# Side-chain swaps in a minibinder against ribosomal protein bL25

The target was large ribosomal subunit protein bL25 from Chlamydia trachomatis serovar D: MELVVQSRETDKKSVIKKIRQQGGIPAVLYSGGKSLANIVVDARVFSKFLSTLESGALASTVFTLSYEGREIKALVKDIQYHVTTYDVIHLDFEELVDGRDVRLNIPIRCINTVDCVGVKLGGSLRQVIRCIRVVCKPKDIVPFLELDVQSLGLSQTLKLSDICIPEGIRPVTSLKEVAVTVARR

The starting design was a minibinder of 67 residues: GEANERRWLYTLRLMRRQYNRLYEDYQYAREEGEFGRALFLRQGMIDLARDIIEAEEEFEEFRRRNQ

Folding the sequences together gives this model.
Amino acid sequence: MELVVQSRETDKKSVIKKIRQQGGIPAVLYSGGKSLANIVVDARVFSKFLSTLESGALASTVFTLSYEGREIKALVKDIQYHVTTYDVIHLDFEELVDGRDVRLNIPIRCINTVDCVGVKLGGSLRQVIRCIRVVCKPKDIVPFLELDVQSLGLSQTLKLSDICIPEGIRPVTSLKEVAVTVARR
Amino acid sequence: GEANERRWLYTLRLMRRQYNRLYEDYQYAREEGEFGRALFLRQGMIDLARDIIEAEEEFEEFRRRNQ
């Protein structure tokens, strides 16, 4: 996802209020635990992008920030919403540096659910674990992991070990945990 | 039957166990100042809670059909 971002003055309250009034989201870009830049994201562009995302996918979305003629790859590490309007009021980005490990949550997408044996027999498919925490290099980040449920029968389970995990991605969570089950109707 | 009811109860226990794990991780993340991680965990908790409610309703329908 590409975002054009602009530099901003530091965290003065009057500046922040003006930014939001002008349709911007104040944000900070971090690298290695230190602030690299104070930036502004277009609220309309960001909100439109959020509306296209599957649940839980934001944490695994790689953004390309166009900043001062440079492209910087980043993940969203913090998001703040207004409590009543649910508008995004602040963002924190963490720079992705080539060769440096990153920890993130990646959502699990069940695939072939229409063809699931247990569901065809009238069972109810229930996903227990919806994402896993992994360590990988920036180049290996994927937006989601696939779990094929086609062969899952009535009263059976699939574990996290059954997920198709691409090369370069190392799960932190125990793979012995149950991810999906089918209960009889 | 009794076996099918036990399978439903098992499914609900797994879902509720996962919810409690997310809650514990959420509290830990907040205590450690990892507010971004806490926010994503909270979203996962909300999604799972909705799924649990749906599963509970489906289980009650199962019970009505099977007396």

All structures and binding outcomes described here came from computation, not from measurement.

The binder laid two helices across a site made mostly of strands and loops. Helix 1 covered target residues V128, I129, V178, T181 and A183, with the target's charged E177 and R184 at either end of that stretch. Helix 2 ran from the target's L58, A59 and I79 toward S124 and R126, and also came near R130 and R133. The site thus mixed nonpolar patches with several arginines. Each trial applied one or two swaps to the running best, which at first was the starting design.

1. N4D changed an asparagine near the start of helix 1 that hydrogen-bonded to target R184 and rested against it. The binder with N4D was predicted to outbind the running best by a wide margin. D4 stayed against R184 and now formed a salt bridge with it, although binder W8 lost its own packing on that arginine. Aspartate is about the size of asparagine, so the swap probably added charge attraction without needing more room. N4D was carried forward.

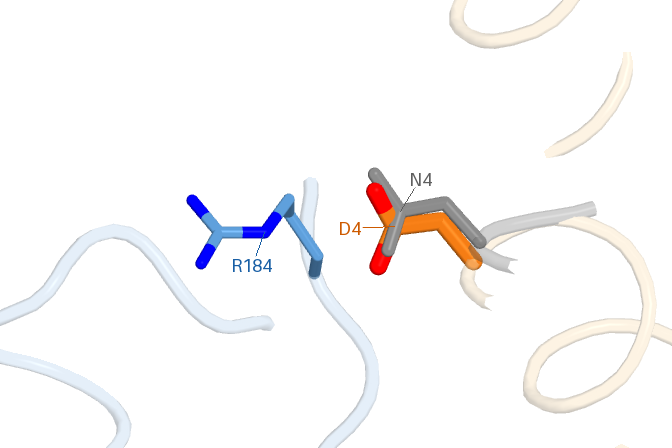
Close-up of N4D, with the old side chain in gray, the new one in orange and target R184 in blue. In every panel, a dashed line is a polar contact in that particular model; the description keeps to bonds found in a majority of the models.

2. W8Y replaced a helix 1 tryptophan that lay against target S124 and A183 and hydrogen-bonded to the backbone of R184. Against the running best, W8Y was computed to be much weaker. The variant could not be placed on the target with confidence, so its contacts were unknown. Tyrosine has a smaller ring and holds its hydrogen-bond donor elsewhere, and it probably could not supply the packing and the backbone bond together. W8 stayed.

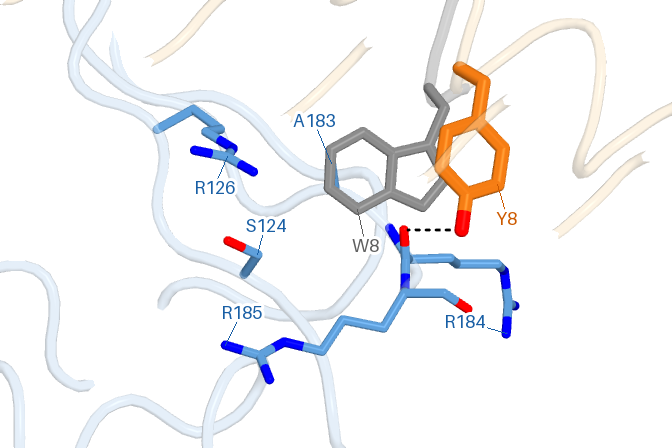
W8Y beside target S124, R126, A183, R184 and R185.

3. R21V/E54V changed both helices: R21 formed a salt bridge with target E177, while E54 only grazed target R126. Introducing the pair lowered predicted binding sharply, and it was dropped. No reliable bound arrangement emerged. The lost salt bridge may have mattered, as may valine's poor fit to helices, but neither swap was tried alone, so the cost could not be assigned.

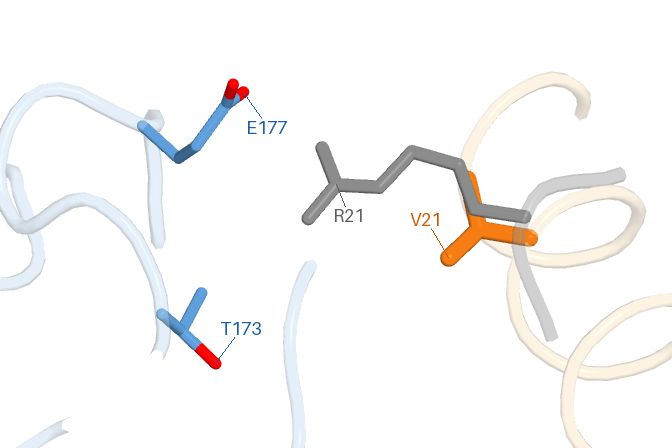
R21V with target T173 and E177.

4. F40L shrank a helix 2 side chain that sat against target L58 and A59. With F40L, the design was expected to be a poorer binder than the running best. L40 made no lasting contact with the target. Leucine is also hydrophobic, so the position probably needed the reach and broad face of the phenyl ring. F40 was retained.

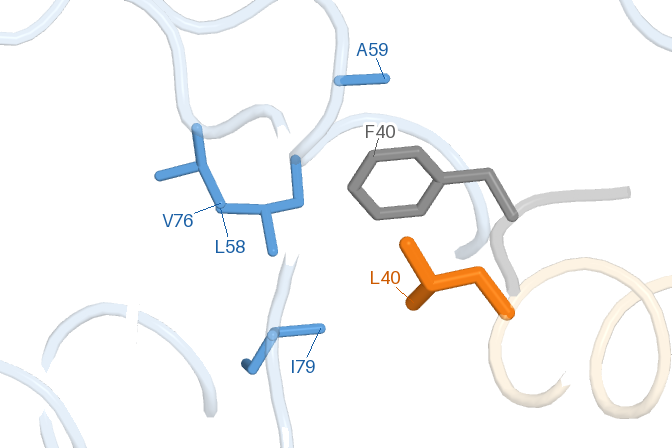
F40L near target L58, A59, V76 and I79.

5. R65Y altered an arginine near the end of helix 2 that just brushed target R185. Its modelled effect on binding was strongly negative, and R65 was kept. The variant had no dependable placement on the target. The faint original contact did not explain so large a loss.

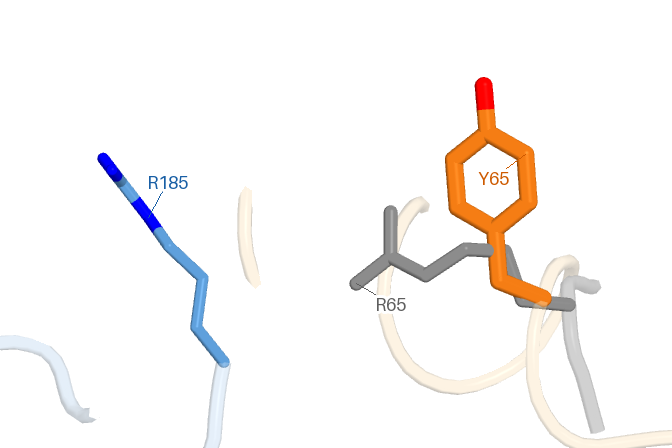
R65Y next to target R185.

6. D4W put tryptophan in place of the aspartate that formed a salt bridge with target R184. The binder with D4W was predicted to underperform the running best by a long way. Its position on the target was uncertain. Tryptophan can stack on arginine, but the order here, aspartate ahead of both asparagine and tryptophan, suggested that R184 was better served by a compact negative partner. D4 remained.

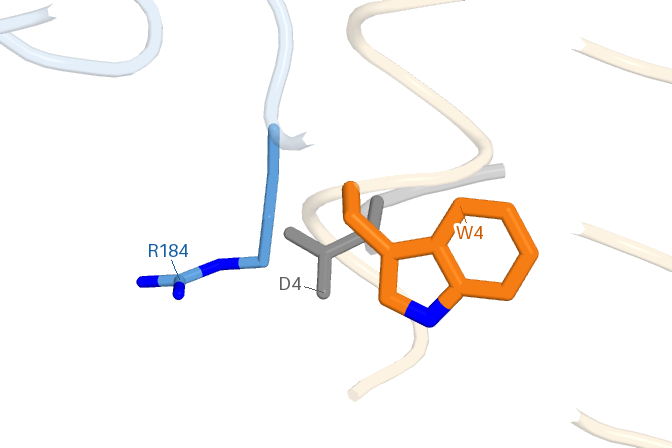
D4W laid onto the earlier design's pose, with target R184.

7. R37Q replaced a helix 2 arginine that lay against target R133, with the two positive charges close together. Compared with the running best, R37Q was much stronger in the prediction. Q37 hydrogen-bonded to both N105 and R133 of the target. The swap probably helped in two ways, by removing repulsion and by supplying an amide that could pair with these polar neighbours. R37Q joined N4D in the running best.

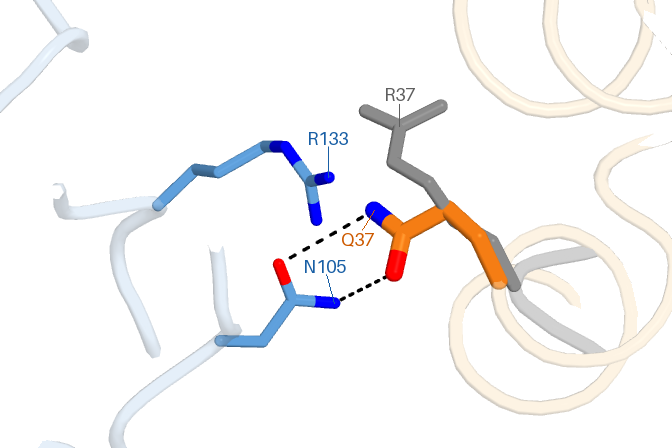
R37Q with target N105 and R133.

8. E58R reversed the charge of a helix 2 glutamate that hydrogen-bonded to target S124 and formed salt bridges with R126 and R185. Introducing E58R greatly lowered computed binding. No trustworthy model of the complex resulted. An arginine facing two target arginines would be expected to turn attraction into repulsion, which was the likely cause. E58 was left in place.

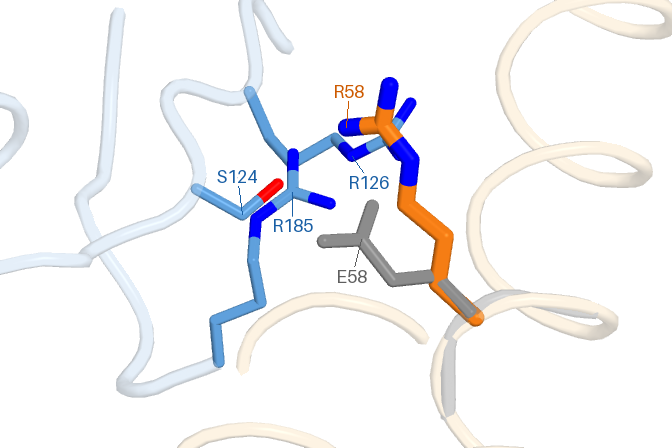
E58R laid onto the earlier design's pose, with target S124, R126 and R185.

9. Q18I exchanged a helix 1 glutamine that lay along target V128 and I129. With Q18I, the design was predicted to be a far poorer binder than the running best, and Q18 stayed. The new contacts could not be established. Nonpolar neighbours might seem to invite isoleucine, but it branches close to the backbone and may not have fitted where the slimmer, more flexible glutamine did.

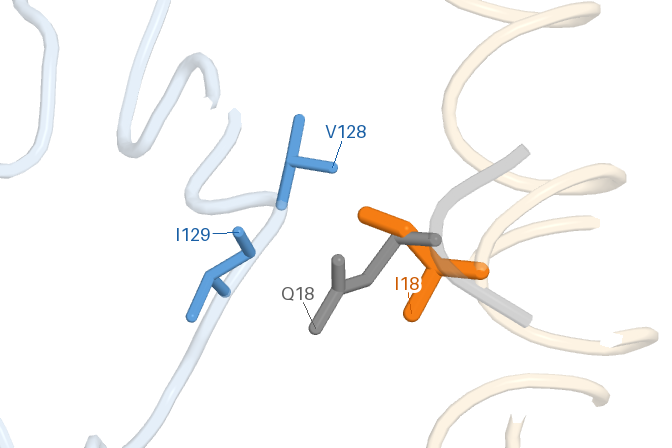
Q18I beside target V128 and I129.

10. L39Y enlarged a helix 2 leucine that rested on target I79. The computed effect of L39Y on binding was negative, and the swap was set aside. Y39 still touched I79 and also reached target Y81, so the contacts alone did not account for the decline. The larger ring or its hydroxyl may have carried a cost that outweighed the added packing.

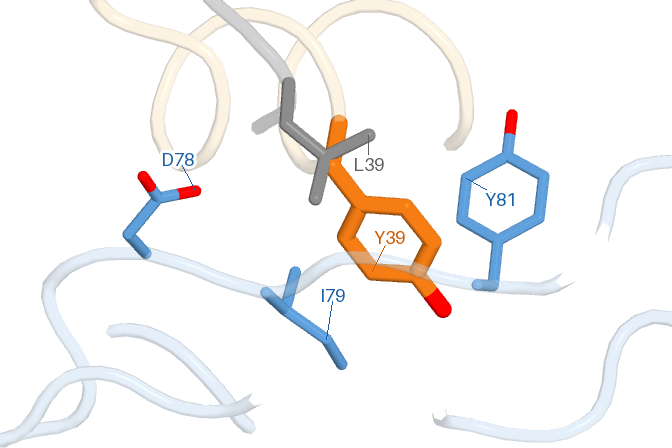
L39Y with target D78, I79 and Y81.

11. L14E/R65Y changed a helix 1 leucine nestled against target V128 and V178, along with the arginine that skimmed target R185. The binder with both swaps fell far short of the running best in predicted binding, and neither was kept. It had no well-defined bound position. Placing a charge against two valines was plausibly costly. However, R65Y alone had already produced a large drop, so this trial could not show what L14E did.

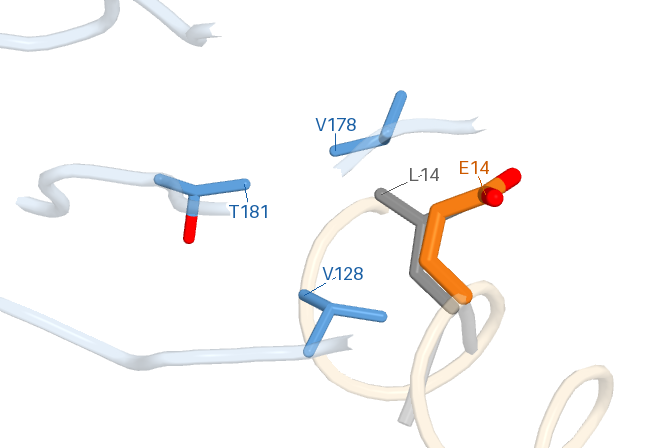
L14E near target V128, V178 and T181.

12. T11S/L14F altered neighbouring turns of helix 1, where T11 touched target R126 and L14 touched V128 and V178. Against the running best, the pair was modelled as much weaker and was discarded. The complex was too uncertain to read contacts from. Serine may have given up useful packing, or phenylalanine may have crowded the valines, but the trial did not separate these possibilities.

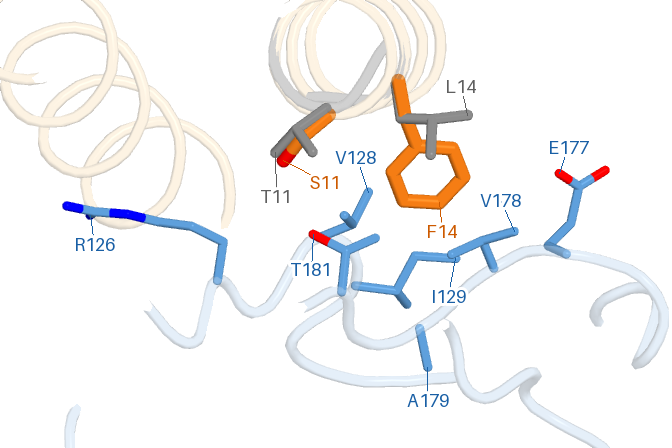
T11S/L14F laid onto the earlier design's pose, with target residues including R126, V128, V178 and T181.

13. Q37L put a nonpolar side chain in place of the glutamine that hydrogen-bonded to target N105 and R133. Introducing Q37L cut predicted binding steeply. L37 made only glancing contact with those two residues. Leucine avoided charge repulsion just as glutamine did, so the result suggested that the polar bonds at this position mattered in their own right. Q37 was retained.

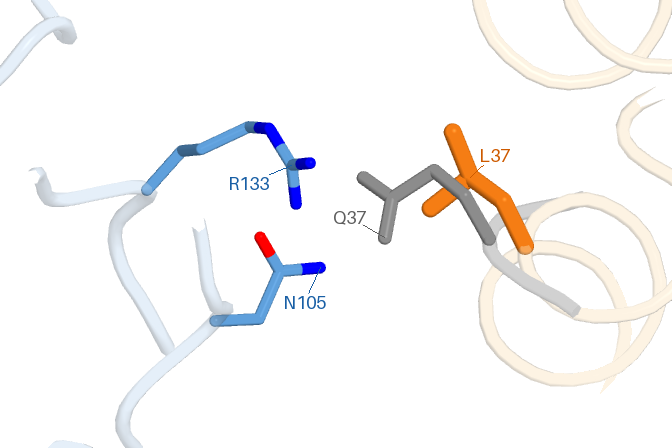
Q37L beside target N105 and R133.

14. R7F/L39N changed one residue in each helix. R7 hydrogen-bonded to the backbone of target S155 and touched S155 and A183, while L39 rested on target I79. With the pair, the design was expected to be a better binder than the running best. F7 gave up the hydrogen bond but spread across target S155, Q156, T157, T181, V182 and A183, and N39 traded the I79 contact for a hydrogen bond to target D78. Nearby, binder Q37 settled against R133, and binder F40 moved off L58 to touch N105 and C131. Broader packing by the ring, the new polar bond or both could have produced the gain. Both swaps were carried forward.

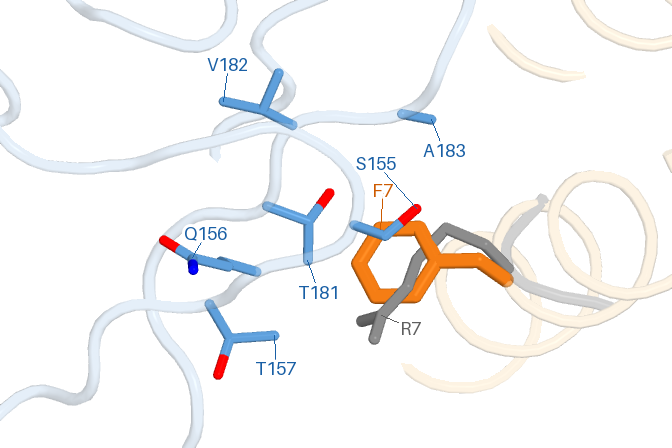
R7F with target S155, Q156, T157, T181, V182 and A183.

15. Q37D placed a negative charge where glutamine hydrogen-bonded to target N105 and R133 and leaned on the latter. The predicted effect of Q37D on binding was about neutral. D37 formed a salt bridge with R133 but no bond to N105, and binder F40 returned to target L58, leaving N105 and C131. The charge pair seemed roughly to repay what was lost. The running best kept Q37.

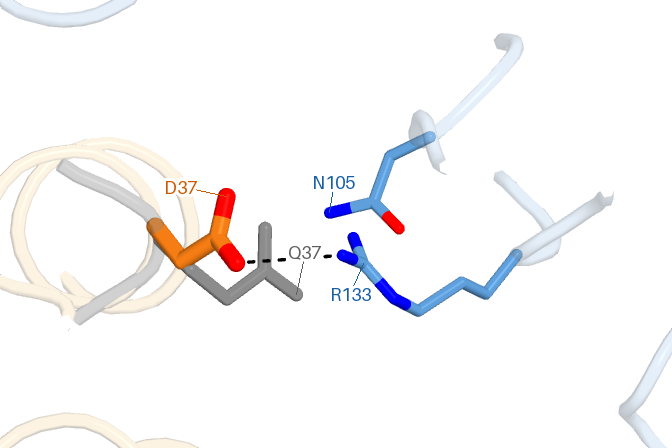
Q37D with target N105 and R133.

The best design overall carried N4D/R7F/R37Q/L39N, had a confidently modelled interface and was predicted to bind far better than the start: GEADERFWLYTLRLMRRQYNRLYEDYQYAREEGEFGQANFLRQGMIDLARDIIEAEEEFEEFRRRNQ

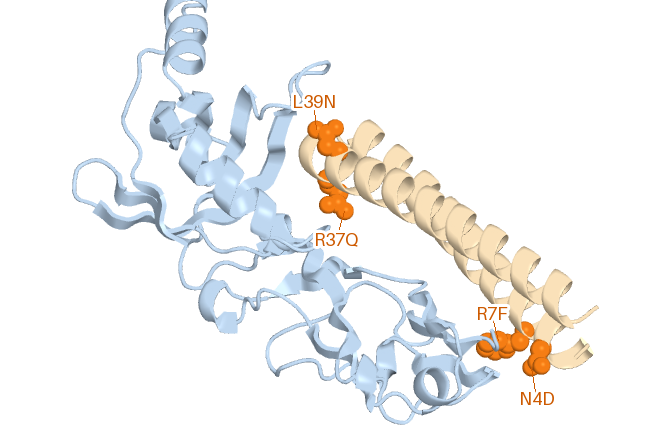
The whole final complex, with the target in pale blue, the binder in pale orange and the side chains that differ from the start as orange spheres.

The predictions favored acidic or hydrogen-bonding partners for several of the target's arginines. Binder position 4 did best with aspartate against R184, and position 58 with glutamate against R126 and R185. Position 37, facing N105 and R133, accepted glutamine or aspartate about equally, whereas arginine and leucine each fared much worse than glutamine. The final model also paired binder D51 with target R130, and binder R17 and R21 with target E177, though no trial isolated those bridges.

At the packing positions, the predictions favored particular shapes: tryptophan at binder position 8 against target S124, A183 and the R184 backbone, phenylalanine at 40 against A59, and glutamine at 18 along V128 and I129. Binder F7, on the patch around target T157 and V182, and N39, beside target D78, were supported only as a pair. Binder T11 and L14 were best left alone, although they too were changed only in double swaps.

The changes to avoid, by these predictions, were a positive charge at binder position 37 or 58, a large nonpolar residue at 4 or 37, smaller side chains at 8 and 40, isoleucine at 18, and tyrosine at 39 or 65. Added hydrophobicity was no dependable route to better predicted binding, which instead favored side chains suited to their target neighbours in both charge and shape.